Minibinder variants against a bacterial dTTP/UTP pyrophosphatase

Target pyrophosphatase: MTKPLILASQSPRRKELLDLLQLPYSIIVSEVEEKLNRNFSPEENVQWLAKQKAKAVADLHPHAIVIGADTMVCLDGECLGKPQDQEEAASMLRRLSGRSHSVITAVSIQAENHSETFYDKTEVAFWSLSEEEIWTYIETKEPMDKAGAYGIQGRGALFVKKIDGDYYSVMGLPISKTMRALRHFDIRA

Starting binder, 67 residues: GRRRLFTFTIRVRPDKRRPGKYRIEYELEIYEVDDDGDDDDEDQEAEFRRYLAAFFQIADEVARRYQ

A model of the two together, with the target as the first chain:
Amino acid sequence: MTKPLILASQSPRRKELLDLLQLPYSIIVSEVEEKLNRNFSPEENVQWLAKQKAKAVADLHPHAIVIGADTMVCLDGECLGKPQDQEEAASMLRRLSGRSHSVITAVSIQAENHSETFYDKTEVAFWSLSEEEIWTYIETKEPMDKAGAYGIQGRGALFVKKIDGDYYSVMGLPISKTMRALRHFDIRA
Amino acid sequence: GRRRLFTFTIRVRPDKRRPGKYRIEYELEIYEVDDDGDDDDEDQEAEFRRYLAAFFQIADEVARRYQ
Repeated sequence: MTKPLILASQSPRRKELLDLLQLPYSIIVSEVEEKLNRNFSPEENVQWLAKQKAKAVADLHPHAIVIGADTMVCLDGECLGKPQDQEEAASMLRRLSGRSHSVITAVSIQAENHSETFYDKTEVAFWSLSEEEIWTYIETKEPMDKAGAYGIQGRGALFVKKIDGDYYSVMGLPISKTMRALRHFDIRA
Repeated sequence: GRRRLFTFTIRVRPDKRRPGKYRIEYELEIYEVDDDGDDDDEDQEAEFRRYLAAFFQIADEVARRYQ
């Protein structure tokens, strides 16, 4: 029997992507302090957070295989978090306007005697955005729970000019890489 | 053929009315997908029940941790 698979994330987008594997699984999350280490690169921080999320659940369920993930939006070497209010969301979108930025998603898979952590880095280019476009989007409330004040799925798609990388990684989970990594844990889709 | 799958969501939240205590919420979503395999219905039902039992064991572990 295949070991139980657990997704340690409440992200609806990650659930949607994992559903593509057509495997039974549970969604279980544990509280994890999301504290960035200023001495770590964005890639190191996102992998560390993904690992901590997975490990917090895996430690309680040693017979299961646990997937943790974390996503960061980075511009000029700086990680953009979730906006605190609509003015901050507008400020973030103005900063992204007419430029390219990096979206980095890390995945950590934890089992009793085996673990694997990796990331995907995708470049996303925005059109130049008018103030009207920015505020129309903010009024949807869609930006408020997303790093960088946007989501590529939904109305934020209207801002994206081009991507170089993996669209599903920008959504929140590099699902094809994740599926291939799961094979190392004897899970097959 | 058709194969039954599920997603079993377990959410653990601090209980705002009881500091230091937790509220556990469970949600089970069962659905069917097309399957190219030739497994008969009894074999698929047995496999589904085995997986479901394993995930109920995980739910019990969560309940013991946060009760």

The site centers on the target strand from Tyr25 to Val29, which pairs with the binder's first strand. The binder's second strand reaches target Lys15 and Gln22, while its helix lies over target Pro4, Ile6, Pro24, Leu60 and His61. All structures here are computed, so every effect on binding is a prediction rather than a measurement. Each step edits the template, meaning the best design so far.

1. Problem: In the binder's first strand, Leu5 rests on target Gln22 and Leu23, while Phe6 covers target Pro24 and pairs with Tyr25. Are L5M and F6M together tolerated without loss of affinity? Solution: No, predicted affinity falls, and the template stays. The variant has no reliable bound position. Flexible methionines may fit this surface less well, but neither edit can be blamed alone.

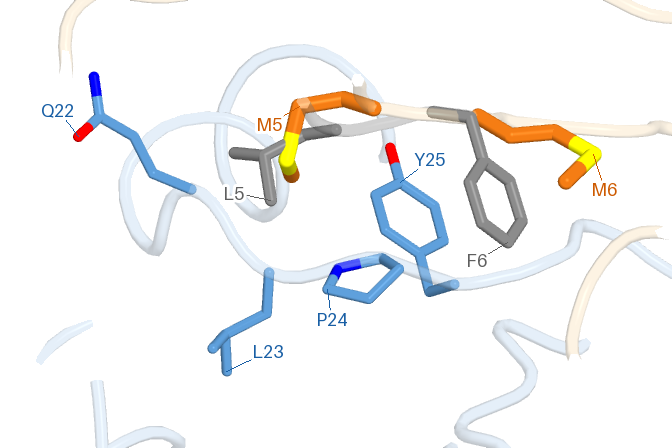
L5M and F6M, with old side chains in gray, new ones in orange, and target Gln22, Leu23, Pro24 and Tyr25 in blue. Here and below, any dashes link polar atoms that lie close in one sampled model; only those that persist from model to model count as bonds in the text.

2. Problem: Binder Thr9, also in the first strand, touches target Ile27. If T9I were made, would binding suffer? Solution: No, predicted binding improves greatly, and T9I enters the template. Ile9 meets the same partner, probably making a better hydrophobic match than the polar threonine.

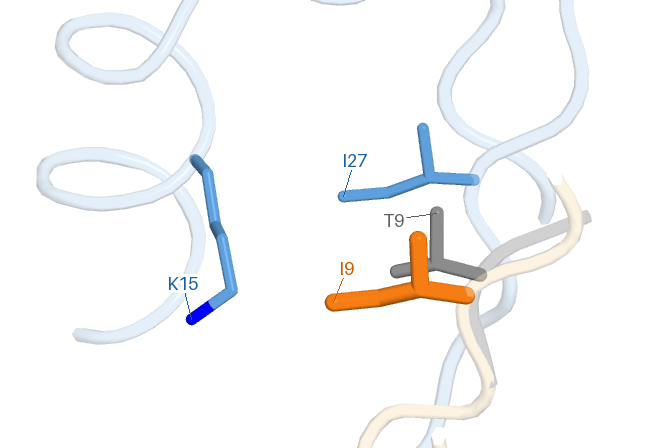
T9I beside target Lys15 and Ile27.

3. Problem: Binder Phe8 lies against target Ser26, and its backbone hydrogen-bonds to Tyr25, Ser26 and Ile27. What does F8L do to binding? Solution: It sharply weakens predicted binding and is dropped. No dependable complex emerges. The flat ring may help seat the strand in this particular template.

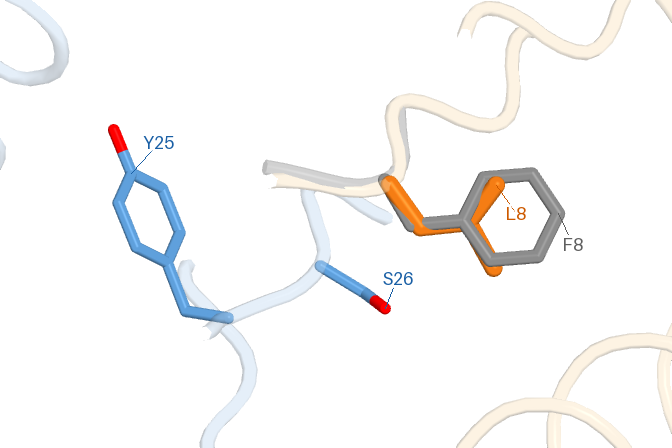
F8L beside target Tyr25 and Ser26.

4. Problem: Arg65, near the end of the binder helix, touches target Leu60. Is R65H a gain-of-affinity edit? Solution: Yes, predicted affinity improves, and R65H joins the template. His65 keeps that contact, and a compact, mostly neutral ring may suit the leucine better than a long, charged chain.

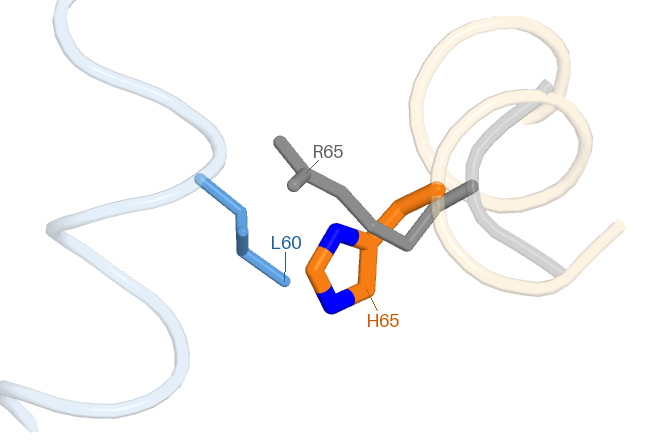
R65H beside target Leu60.

5. Problem: With His65 in place, binder Phe8 still runs along target Tyr25, Ser26 and Ile27. Is binding worse or better with F8L now? Solution: Neither; the prediction is about the same, and Phe8 stays. Leu8 preserves the strand pairing and touches target Ser26, though the hydrogen bond to that serine disappears. The ring is evidently not always needed, and the contacts do not explain the difference from step 3.

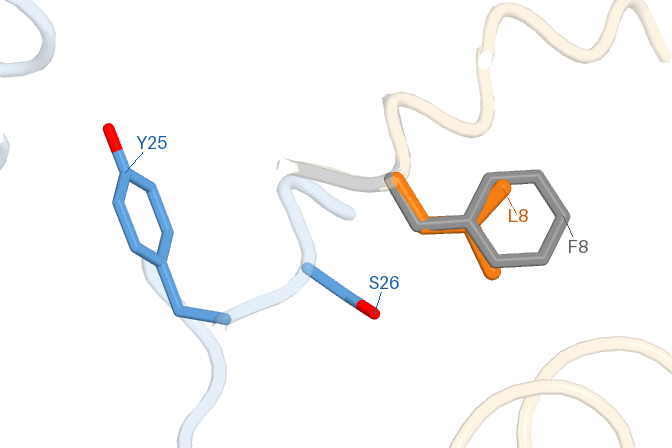
F8L in the His65 template, beside target Tyr25 and Ser26.

6. Problem: Tyrosine would add a hydroxyl to binder Phe8, which sits against target Ser26. Is F8Y tolerated without loss of affinity? Solution: No, predicted affinity drops steeply, so Phe8 remains. The variant cannot be placed with confidence. Perhaps the hydroxyl lacks room or a hydrogen-bond partner.

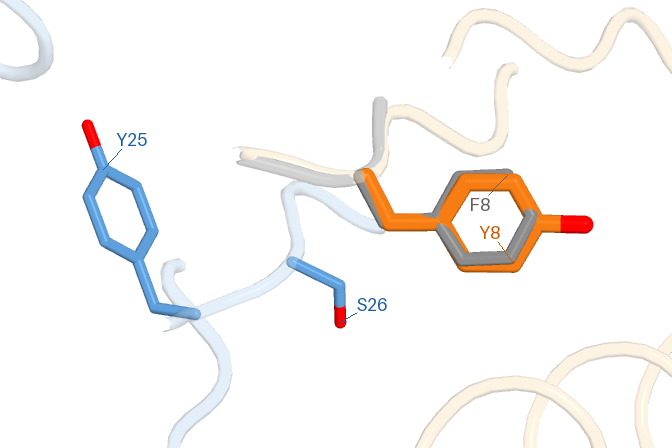
F8Y beside target Tyr25 and Ser26.

7. Problem: Phe55 in the binder helix covers target Pro4, Pro24, Tyr25 and Ser26. If F55W were made, would binding suffer? Solution: Yes, predicted binding suffers badly, and the edit is set aside. The bound arrangement becomes uncertain, possibly because the double ring is too wide for this space.

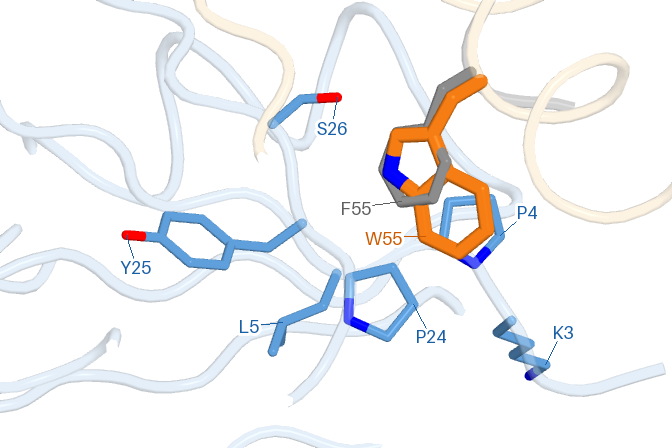
F55W among target Pro4, Pro24, Tyr25 and Ser26.

8. Problem: Binder Leu5 meets the target loop at Gln22 and Leu23. What does L5F do to binding? Solution: Nothing notable; predicted binding holds steady, and the template keeps leucine. Phe5 touches the same residues, suggesting room for either side chain. New hydrogen bonds, from binder Thr7 to target Asp19 and binder Tyr31 to target Lys15, bring no clear benefit.

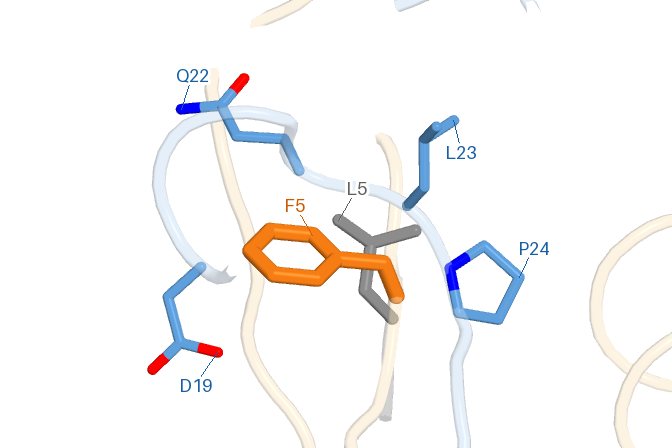
L5F near target Asp19, Gln22, Leu23 and Pro24.

9. Problem: In the binder helix, Tyr51 hydrogen-bonds to target Thr2 and touches Pro24, next to the patch covered by binder Phe55. Do Y51N and F55G together gain affinity? Solution: Yes, predicted affinity improves, and both enter the template. Asn51 retains the Pro24 contact, while Gly55 only grazes target Ser26. Binder Ala54 now meets target Pro4, and binder Phe8 loses its hydrogen bond to Ser26. Smaller residues may let the helix settle differently, but the credit belongs to the pair.

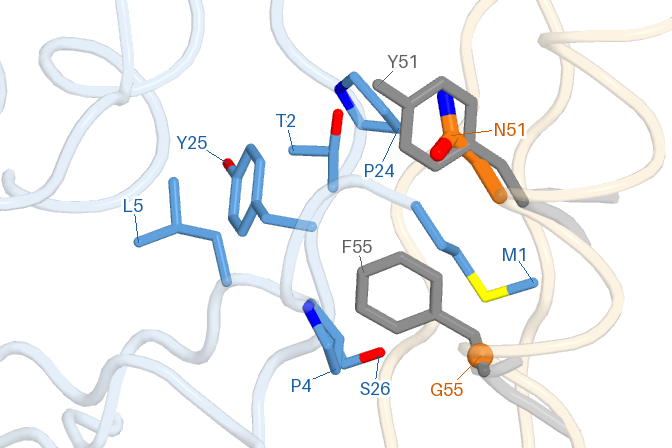
Y51N and F55G near target Thr2, Pro4, Pro24, Tyr25 and Ser26.

10. Problem: Binder Leu5 touches target Gln22 and Leu23 just before the paired stretch of strand. Is binding worse or better with L5P? Solution: Much worse in the prediction, so leucine stays. No trustworthy bound structure results. Proline restricts the backbone and lacks an amide hydrogen, which probably distorts the strand.

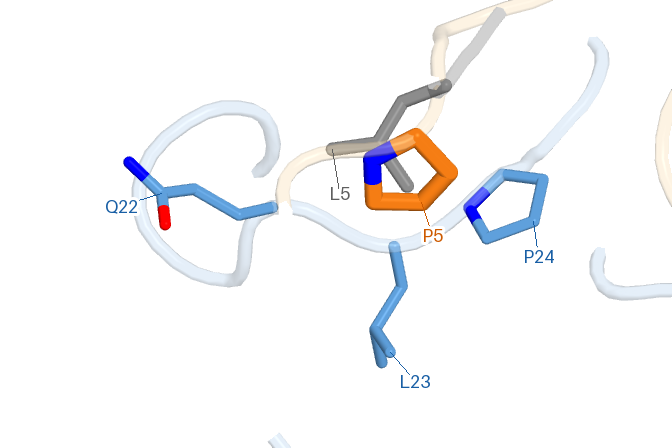
L5P beside target Gln22, Leu23 and Pro24.

11. Problem: Glu61 in the binder helix hydrogen-bonds to target His61. Is E61H tolerated without loss of affinity? Solution: No, the predicted loss is large, and Glu61 is retained. The variant's placement is unreliable. Histidine may be unable to reproduce the reach and charge of the carboxylate.

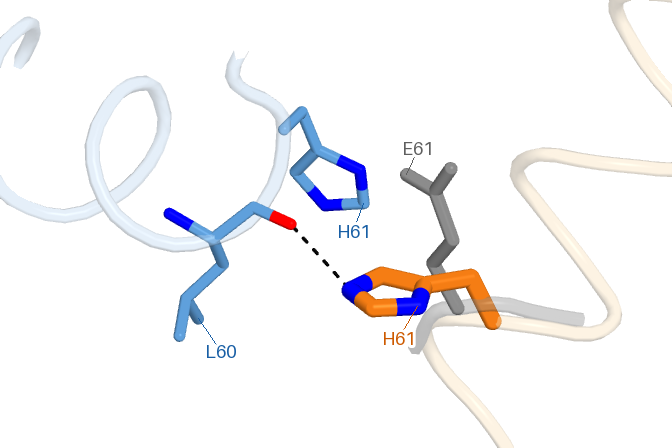
E61H beside target Leu60 and His61.

12. Problem: Val12, late in the binder's first strand, has no consistent target contact. If V12T were made, would binding suffer? Solution: No, it is predicted to hold steady, and the template is unchanged. The similarly shaped Thr12 also lacks a lasting partner, which likely explains the tolerance.

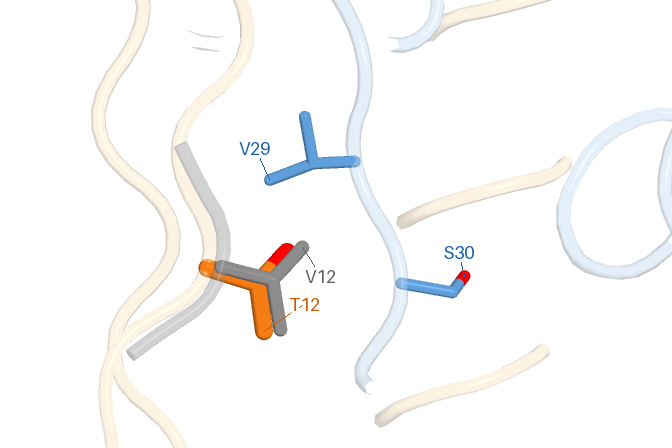
V12T near target Val29 and Ser30.

13. Problem: Asp34 in the binder's second strand just brushes target Gln22. What does D34H do to binding? Solution: Nothing notable in the prediction, so Asp34 stays. His34 makes no persistent contact, suggesting that this position contributes little.

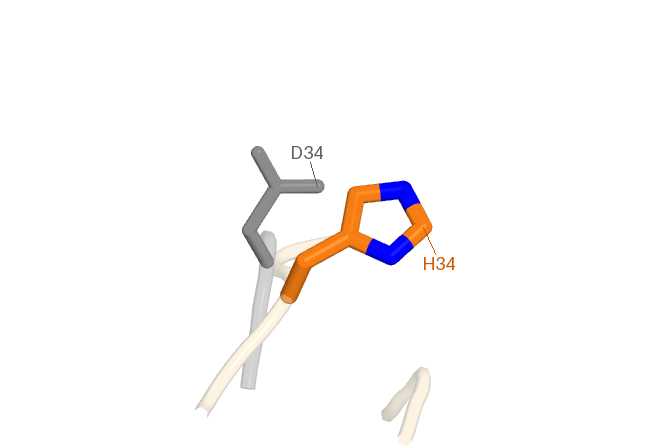
D34H, with no target residue near enough to be drawn.

14. Problem: Binder Ile10 pairs its backbone with target Ile27 and rests against Ile28. Is I10F a gain-of-affinity edit? Solution: No, it greatly reduces predicted affinity and is dropped. Phe10 keeps both contacts and adds target Ser26. Binder Ile9 reaches target Lys15, and binder Gln57 and Ile58 reach target His63, but binder Ala54 leaves target Pro4. The ring may push the interface into a poorer fit despite the added contacts.

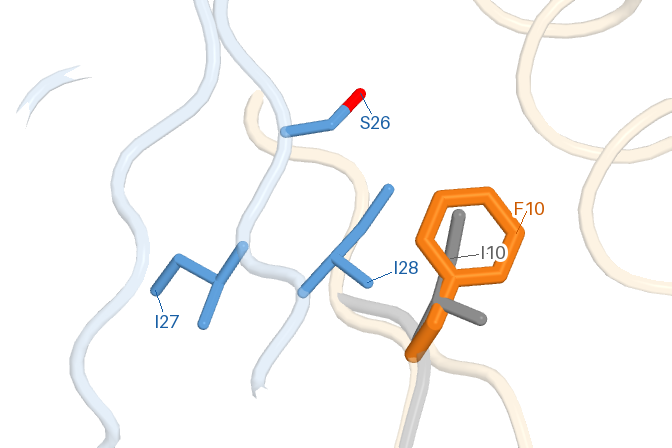
I10F beside target Ser26, Ile27 and Ile28.

15. Problem: Arg3, early in the binder's first strand, hydrogen-bonds to the backbone of target Gln22. Is binding worse or better with R3L? Solution: Predicted binding is far worse, and Arg3 stays. Leu3 finds no stable partner, although binder Ile58 gains packing against target Ile28, as does binder Glu61 against target His61. Leucine's side chain cannot donate a hydrogen bond, so the strand probably loses an anchor.

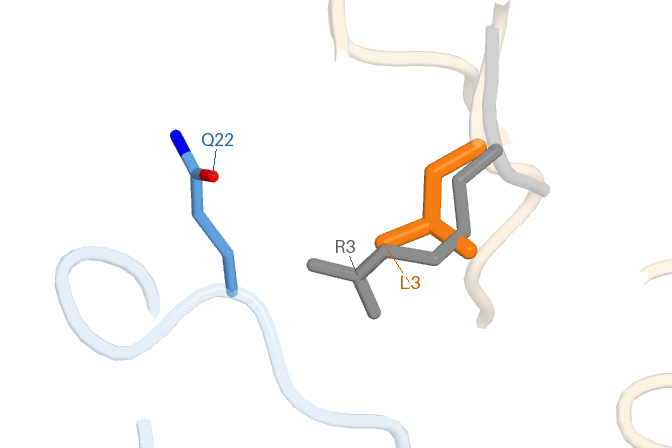
R3L beside target Gln22.

16. Problem: Binder Ile10 sits against target Ile27 and Ile28. Is I10L, which preserves size, tolerated without loss of affinity? Solution: No, predicted affinity falls sharply, and Ile10 remains. No convincing complex is obtained. Together with step 14, this suggests that isoleucine's shape matters, with its strand-favoring branch close to the backbone.

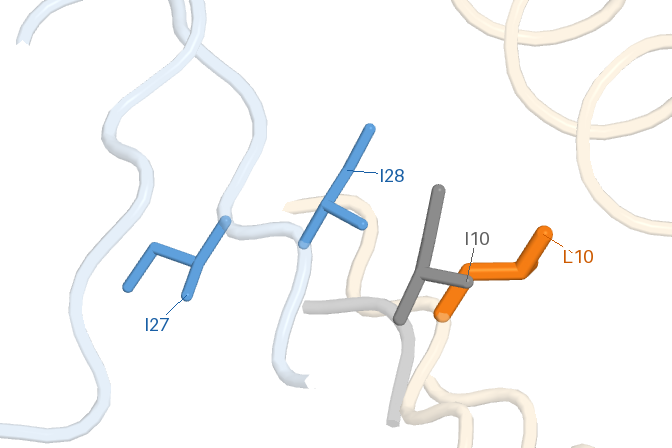
I10L overlaid on the template's bound position, beside target Ile27 and Ile28.

17. Problem: Gly55 in the binder helix makes only faint contact with target Ser26. If G55Y were made, would binding suffer? Solution: No, predicted binding holds steady, and Gly55 stays. Tyr55 covers target Pro4, Pro24, Tyr25 and Ser26 and hydrogen-bonds to the target backbone at Leu5 and Pro24. Binder Phe8 regains its bond to Ser26, but binder Asn51 and Ala54 lose their proline contacts. The gains and losses may cancel.

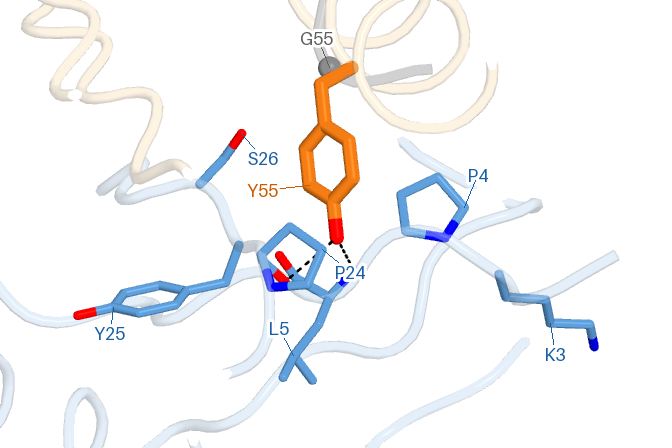
G55Y among target Pro4, Leu5, Pro24, Tyr25 and Ser26.

18. Problem: Ile58 in the binder helix nestles against target Pro4, Ile6 and His61. What does I58K do to binding? Solution: It severely weakens predicted binding and is not kept. The variant has no well-defined placement, plausibly because burying a charge in this largely nonpolar patch is costly.

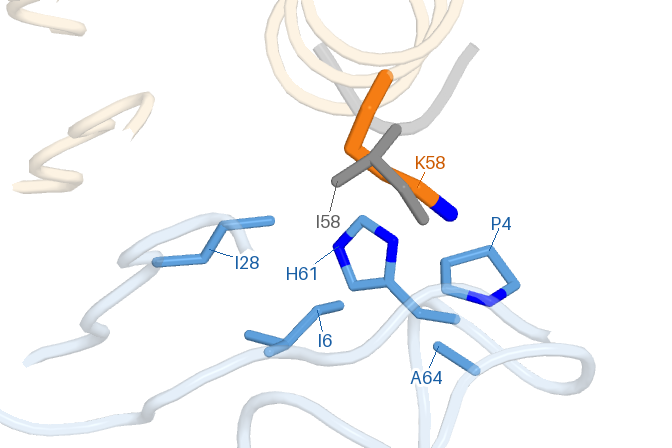
I58K among target Pro4, Ile6, Ile28, His61 and Ala64.

The best design carries T9I, Y51N, F55G and R65H. Its interface is modelled with confidence, and it is predicted to bind far better than the starting binder.

Final binder: GRRRLFTFIIRVRPDKRRPGKYRIEYELEIYEVDDDGDDDDEDQEAEFRRNLAAGFQIADEVARHYQ

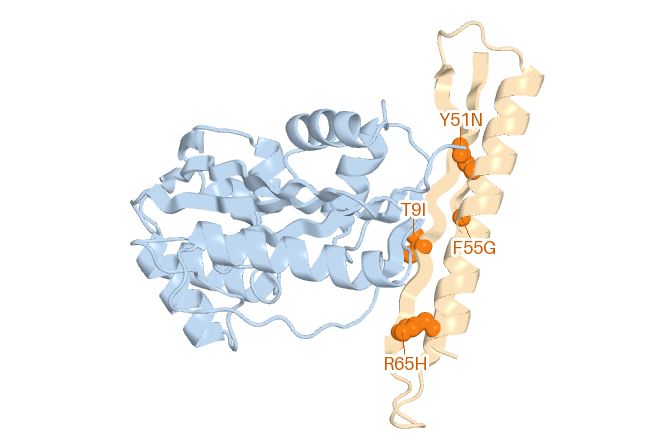
The whole final complex, with the target in pale blue, the binder in pale orange, and side chains that differ from the start as orange spheres.

The predictions favor a binder strand whose positions 6, 8 and 10 pair with target Tyr25 and Ile27. Isoleucine is preferred at binder positions 9 and 10, against target Ile27 and Ile28. Phenylalanine is the safest choice at position 8, where leucine is tolerated in only one of two templates, and position 5 accepts leucine or phenylalanine. Binder Arg3 and Glu61 appear to supply useful hydrogen bonds to target Gln22 and His61.

Along the binder helix, the predictions favor hydrophobic Ile58, histidine at 65, and Asn51 combined with either glycine or tyrosine at 55. The edits at binder positions 12 and 34 matter little. The choices predicted to cost most are leucine at 3, proline at 5, tyrosine at 8, leucine or phenylalanine at 10, tryptophan at 55, lysine at 58 and histidine at 61.